Mutations in a minibinder against UPF0102 protein Csac_2148

The binder covered a surface of Csac_2148, a UPF0102 protein from Caldicellulosiruptor saccharolyticus, formed by a strand near the C terminus, a helix on one side and an aromatic loop on the other. All structures and outcomes here came from computation, and real binding may differ.

Target sequence: MNKRELGNSGEEKAVEFLKKMGYEILHRNFRCKLGEVDIIAKEGNTIVFVEVKTRRSLKFGYPSEAITMTKQRHLKRVAEYFVQRQKAKNCMYRFDVVEVYMNVKNEVLDINLIKNAF

Starting binder sequence: MPRRITPRQLIASPDIDTGRQRYKLFAEDENGEVRPLIIPESAVPEVLKHLPPEAAARFRRQLQ

Co-folded model of the target and the binder:
């Protein structure tokens, strides 16, 4: 499985997991002139911008190393763009990270959901 | 003999099977290997004292 196929499979697992945790999925692979977001979801009244990191891993790494400061800034810009186009003036939002660890058989070994990651 | 570990990151993440909140400590052992350890909520305050300041701040943000 190439890097693109691994990422797509991990995103599918992340969506399934988020739904199980009570998130409502609004968009996948949202794109605008400022960048893109893997998943836009809703938990309660909060819009959640989710980045998915998929690893084919025989060992775990540090969750905090998943998103660079540059990427965080781009995600914040995309979030502001998206929120400005919502009717609700007081739209609450946050950024979550989902890490999906998969073995060579595409079995999920673990998922980390890091709410309010940045 | 007590094990020497160095706390590096703490996250709050739901268990993949049950959905119940768990606290995962990522710590470096004496061989430089990093592995998750499940810790009880009561241990979190002490662990935070030993984390790098940025890692502690990231964990606290999760709880907001």
């Amino acid at each position: 499985m190439n890097k693109r196929e691994l990422g797509n499979s991990g995103e599918e697992k992340a969506v399934e997991f988020l739904k199980k945790m009570g998130y409502e999925i609004l968009h996948r692979n949202f794109r605008c002139k400022l960048g893109e977001v893997d998943i836009i979801a809703k938990e309660g009244n909060t819009i959640v911008f989710v980045e998915v990191k998929t690893r084919r891993s025989l060992k775990f790494g540090y969750p905090s190393e998943a998103i660079t400061m540059t990427k965080q800034r781009h995600l914040k810009r995309v979030a502001e763009y998206f929120v400005q186009r919502q009717k609700a003036k007081n739209c609450m939002y946050r950024f979550d990270v989902v890490e999906v660890y998969m073995n060579v058989k595409n079995e999920v070994l673990d998922i980390n959901l890091i709410k309010n990651a940045f | 003999m007590p094990r020497r570990i160095t706390p590096r990151q703490l996250i709050a993440s739901p268990d993949i099977d049950t959905g119940r909140q768990r606290y995962k400590l990522f710590a470096e052992d004496e061989n430089g290997e990093v592995r998750p350890l499940i810790i009880p909520e009561s241990a979190v305050p002490e662990v935070l004292k030993h984390l790098p300041p940025e890692a502690a701040a990231r964990f606290r943000r999760q709880l907001q």

The binder's first strand lay along target residues N112 to I114, its P14 and I16 faced the target helix, and its second and third strands met the target loop from F60 to P63. Each step mutated the best design so far and was compared with it.

Step 1, R8->T/Q64->H, was strongly disfavored by the calculation. Binder R8, in the first strand, had packed against target Y62, whereas the terminal Q64 only grazed target N116. The variant could not be placed reliably, and the two mutations' effects could not be separated.

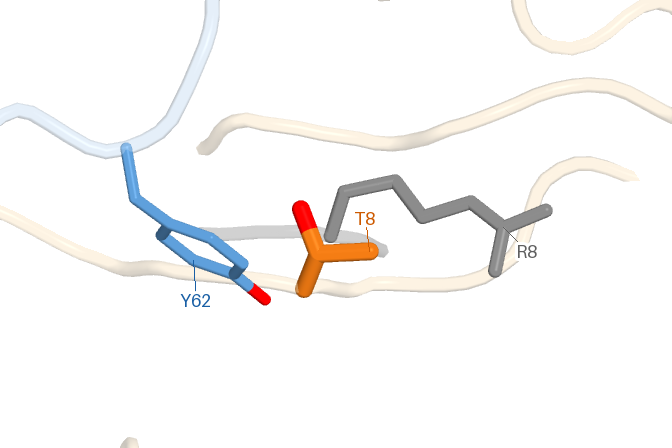
R8->T beside target Y62, with the old side chain in gray, the new one in orange and target residues in blue. Only one of the repeated predictions is pictured each time, with dashes for its possible hydrogen bonds; the text follows the consensus of the predictions, so the two can differ.

Step 2, A12->G/K24->M, underperformed badly in silico and left the binding mode uncertain. Methionine could not reproduce the salt bridge from binder K24 to target D110 or its hydrogen bond to target N112. Glycine may also have loosened the first strand, so neither mutation could be singled out.

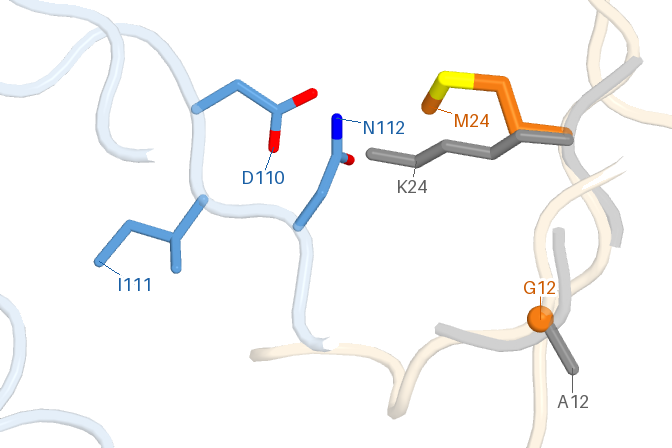
A12->G/K24->M laid onto the earlier pose, with target D110, I111 and N112.

Step 3, P36->R, was predicted to stabilize the complex. In the third strand, arginine kept the proline's packing on target F60 and added a salt bridge to target D110, a plausible source of the gain. Binder K24 also gained a hydrogen bond to the backbone of target I111. R36 was carried forward.

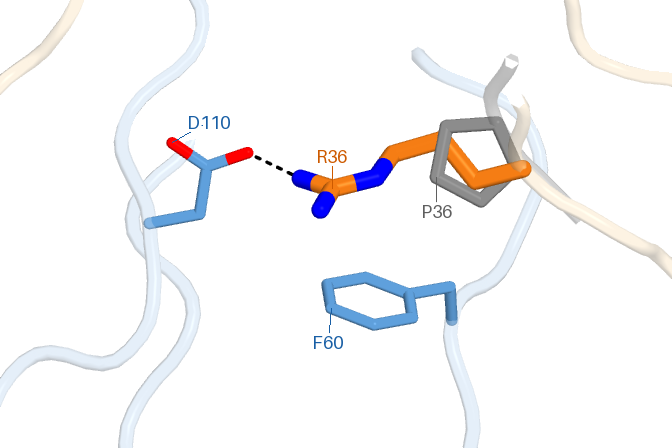
P36->R with target F60 and D110.

In step 4, S13->E, the modelled interface deteriorated sharply, with no dependable arrangement of the chains. Binder S13 had hydrogen-bonded to the backbone of target L113. Glutamate was probably too long for that role, and it cannot donate a side-chain hydrogen bond when charged.

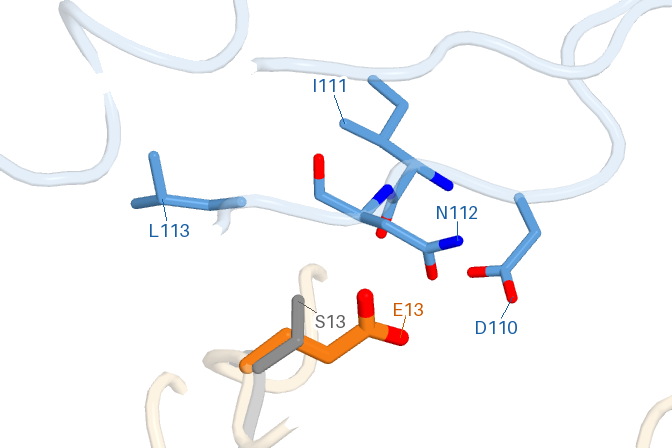
S13->E laid onto the earlier pose, with target D110 to L113.

Step 5, F26->W, was predicted to be neutral and was not kept. The larger ring in the second strand packed on target Y62 and P63 as phenylalanine had, although binder V34 and R36 lost contact with target F60.

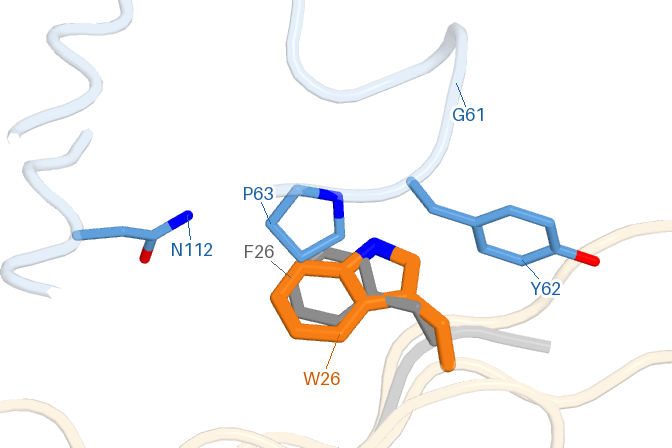
F26->W with target G61, Y62, P63 and N112.

Step 6, V34->H, performed about equally in silico and was also set aside. In the third strand, valine had touched target F60, G61 and Y62. Histidine retained only Y62, suggesting that the other contacts were dispensable.

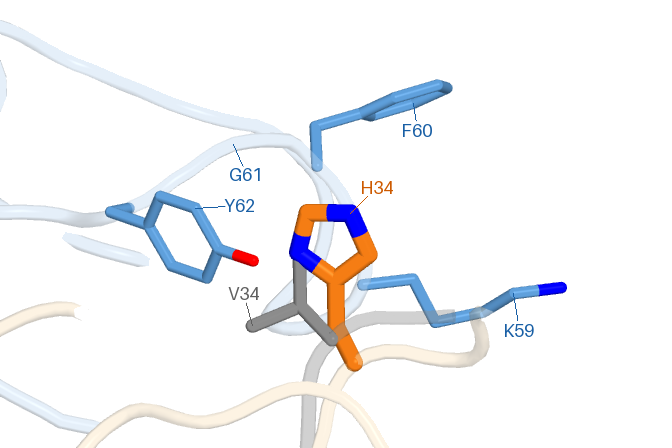
V34->H with target K59 to Y62.

Step 7, S13->L, was predicted to be highly deleterious, and no reliable complex emerged. Leucine has no hydroxyl to offer the backbone of target L113. Together with the glutamate result, this suggested that the site needed a small polar side chain.

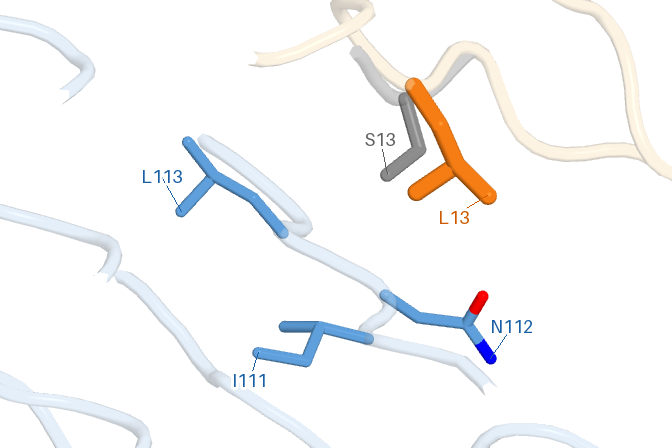
S13->L laid onto the earlier pose, with target I111, N112 and L113.

Step 8, V34->K, was predicted to destabilize the complex greatly. Like the tolerated histidine, lysine kept only the contact with target Y62, so the contacts did not explain the difference. A full positive charge near target K59 may have been unfavorable.

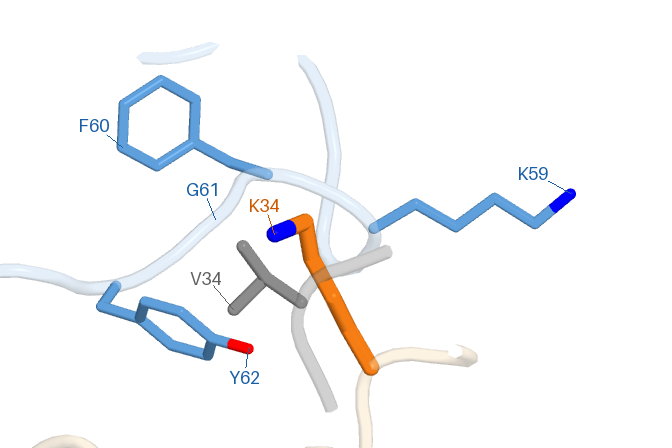
V34->K with target K59 to Y62.

The calculation heavily disfavored step 9, R36->L/Q62->M, and left the binder's position unresolved. Leucine removed the charge that paired with target D110. In the binder's second helix, Q62 had packed on target I114 and hydrogen-bonded to target E65, a bond methionine could not replace. Either loss might have mattered.

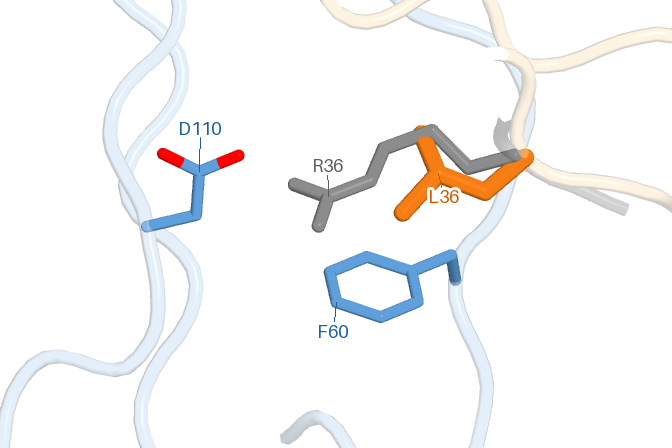
R36->L laid onto the earlier pose, with target F60 and D110.

Step 10, P14->L, underperformed by a wide margin in silico. At the end of the first strand, proline had packed on target F17, M21 and L113. Leucine lost F17, and binder K24 lost its bond to target I111. The rigid proline ring may have set the local backbone shape.

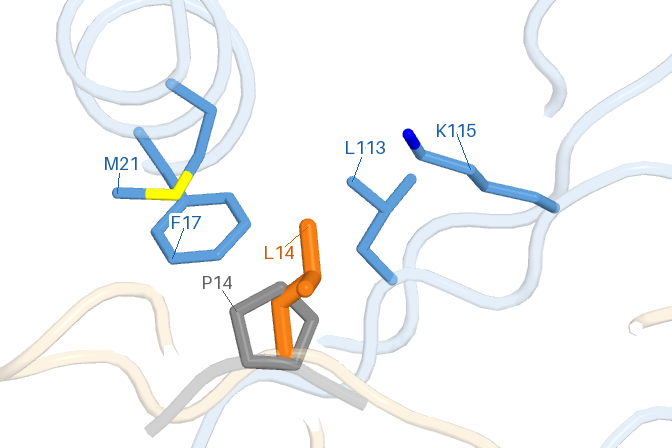
P14->L with target F17, M21, L113 and K115.

Step 11, I11->K, was predicted to be severely deleterious and gave no trustworthy placement. Binder I11 had packed against target P63 and N112, where partly burying a charge was probably costly.

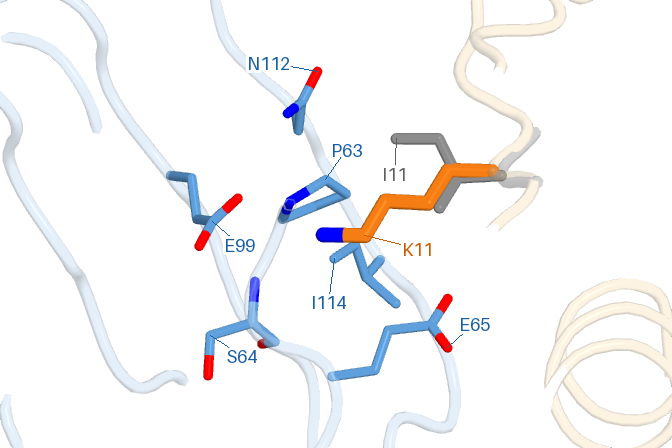
I11->K laid onto the earlier pose, with target residues including P63, N112 and I114.

With step 12, I16->H, the modelled interface deteriorated drastically and its geometry became uncertain. From a binder loop, I16 had packed on target F17, D110 and I111 while its backbone hydrogen-bonded to target K20. A flat, polar ring presumably suited this largely nonpolar site poorly.

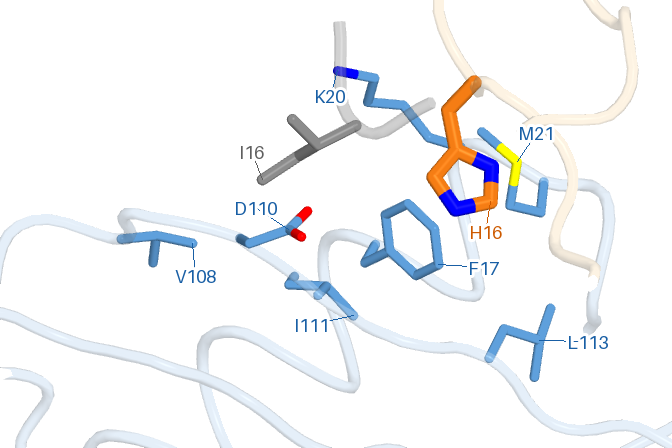
I16->H laid onto the earlier pose, with target residues including F17, K20, D110 and I111.

Step 13, F26->I, was strongly disfavored by the calculation. Isoleucine still touched target P63 but lost Y62, and binder R8, I11 and I16 also lost packing. Since tryptophan had been tolerated, an aromatic ring appeared to matter more than hydrophobicity alone.

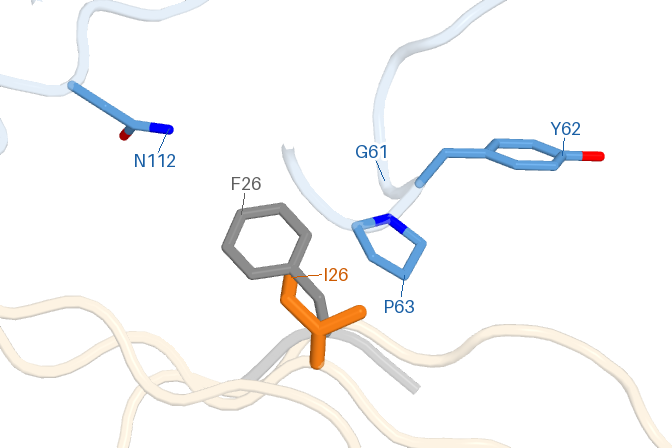
F26->I with target G61, Y62, P63 and N112.

Step 14, I11->M/A27->R, was predicted to destabilize the complex markedly, and the chains had no clear arrangement. Flexible methionine replaced the branched residue packed on target P63 and N112, while a bulky arginine entered the second strand where alanine had only brushed target Y62. Neither was tested alone.

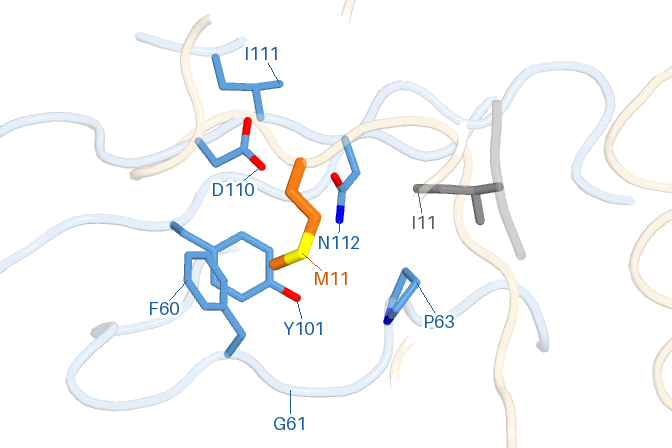
I11->M laid onto the earlier pose, with target residues including P63 and N112.

Step 15, A12->M, outperformed the best design so far in silico. Both residues made only marginal contact with target L113, so the benefit was probably indirect. Binder Q9 gained a hydrogen bond to the backbone of target S64, binder I11 packed on target I114, and binder R58 reached target S64. M12 was retained.

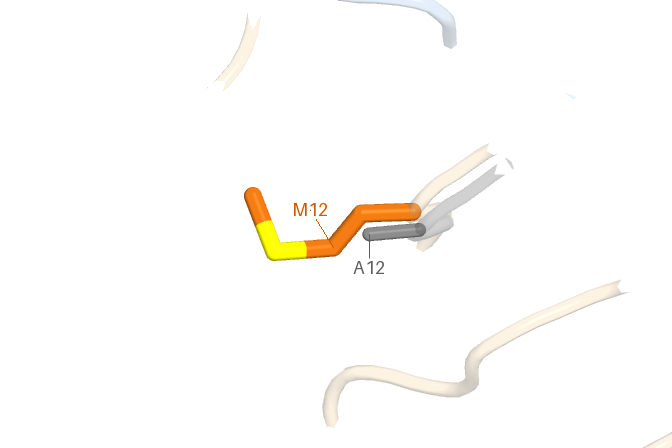
A12->M, with no target residue close enough to be drawn.

In step 16, F26->W/V34->H, the modelled interface improved. Tryptophan packed across target G61, Y62 and P63 and hydrogen-bonded to the backbone of target F60, which phenylalanine's ring cannot do. Histidine kept valine's contact with target Y62 but not F60. Each had been neutral alone before M12 was present, so the gain may have reflected their pairing or the new background. Both were carried forward.

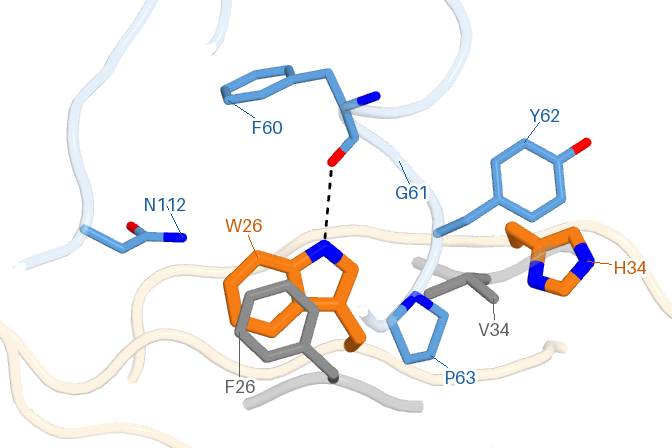
F26->W/V34->H with target F60 to P63 and N112.

Step 17, R35->V, was predicted to be deleterious. In the third strand, arginine had only skimmed target G61, and valine made no lasting contact. However, binder W26 lost its bond to target F60 and its packing on G61, and binder K24 lost its bond to target I111. R35 may therefore have helped position the binder's sheet.

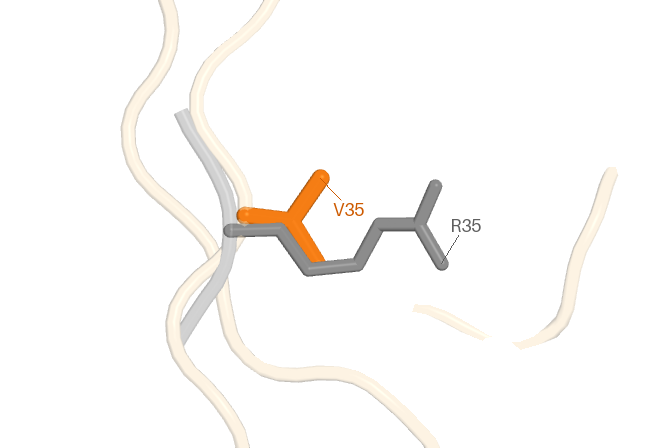
R35->V, with no target residue close enough to be drawn.

Step 18, K24->Y, underperformed severely in silico, without a credible placement of the binder. From the second strand, lysine had formed a salt bridge with target D110 and hydrogen bonds to target N112 and the I111 backbone. A bulky, uncharged tyrosine probably could not serve all three.

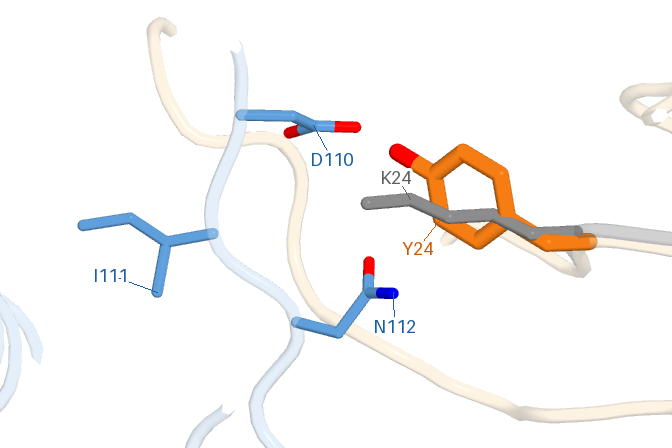
K24->Y with target D110, I111 and N112.

The best design overall was that of step 16, carrying A12->M/F26->W/V34->H/P36->R. It far outperformed the starting design in silico, and its interface was predicted with confidence.

Final binder sequence: MPRRITPRQLIMSPDIDTGRQRYKLWAEDENGEHRRLIIPESAVPEVLKHLPPEAAARFRRQLQ

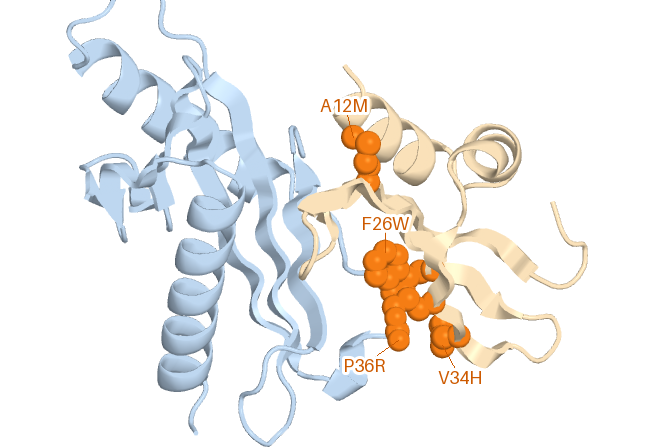
The final complex, with the target in pale blue, the binder in pale orange and side chains that differ from the start as orange spheres.

Along the target strand, the predictions favored a lysine at binder position 24 for D110, I111 and N112, a small hydrogen-bonding serine at 13 for the L113 backbone, and isoleucine at 11 against N112 and I114. The target helix around F17 and M21 was best met by the compact, nonpolar binder residues P14 and I16. The target loop from F60 to P63 called for an aromatic ring at binder position 26, preferably tryptophan alongside H34 with M12 present. Arginine was favored at 36, where it packed on target F60, although its salt bridge to D110 did not persist in the final model.

The calculations argued against larger side chains at binder position 13, lysine at 11 or 34, leucine at 14, histidine at 16, an aliphatic residue at 26 and loss of the charge at 24. They also favored keeping M12 and R35, which appeared to support the interface while making little contact themselves.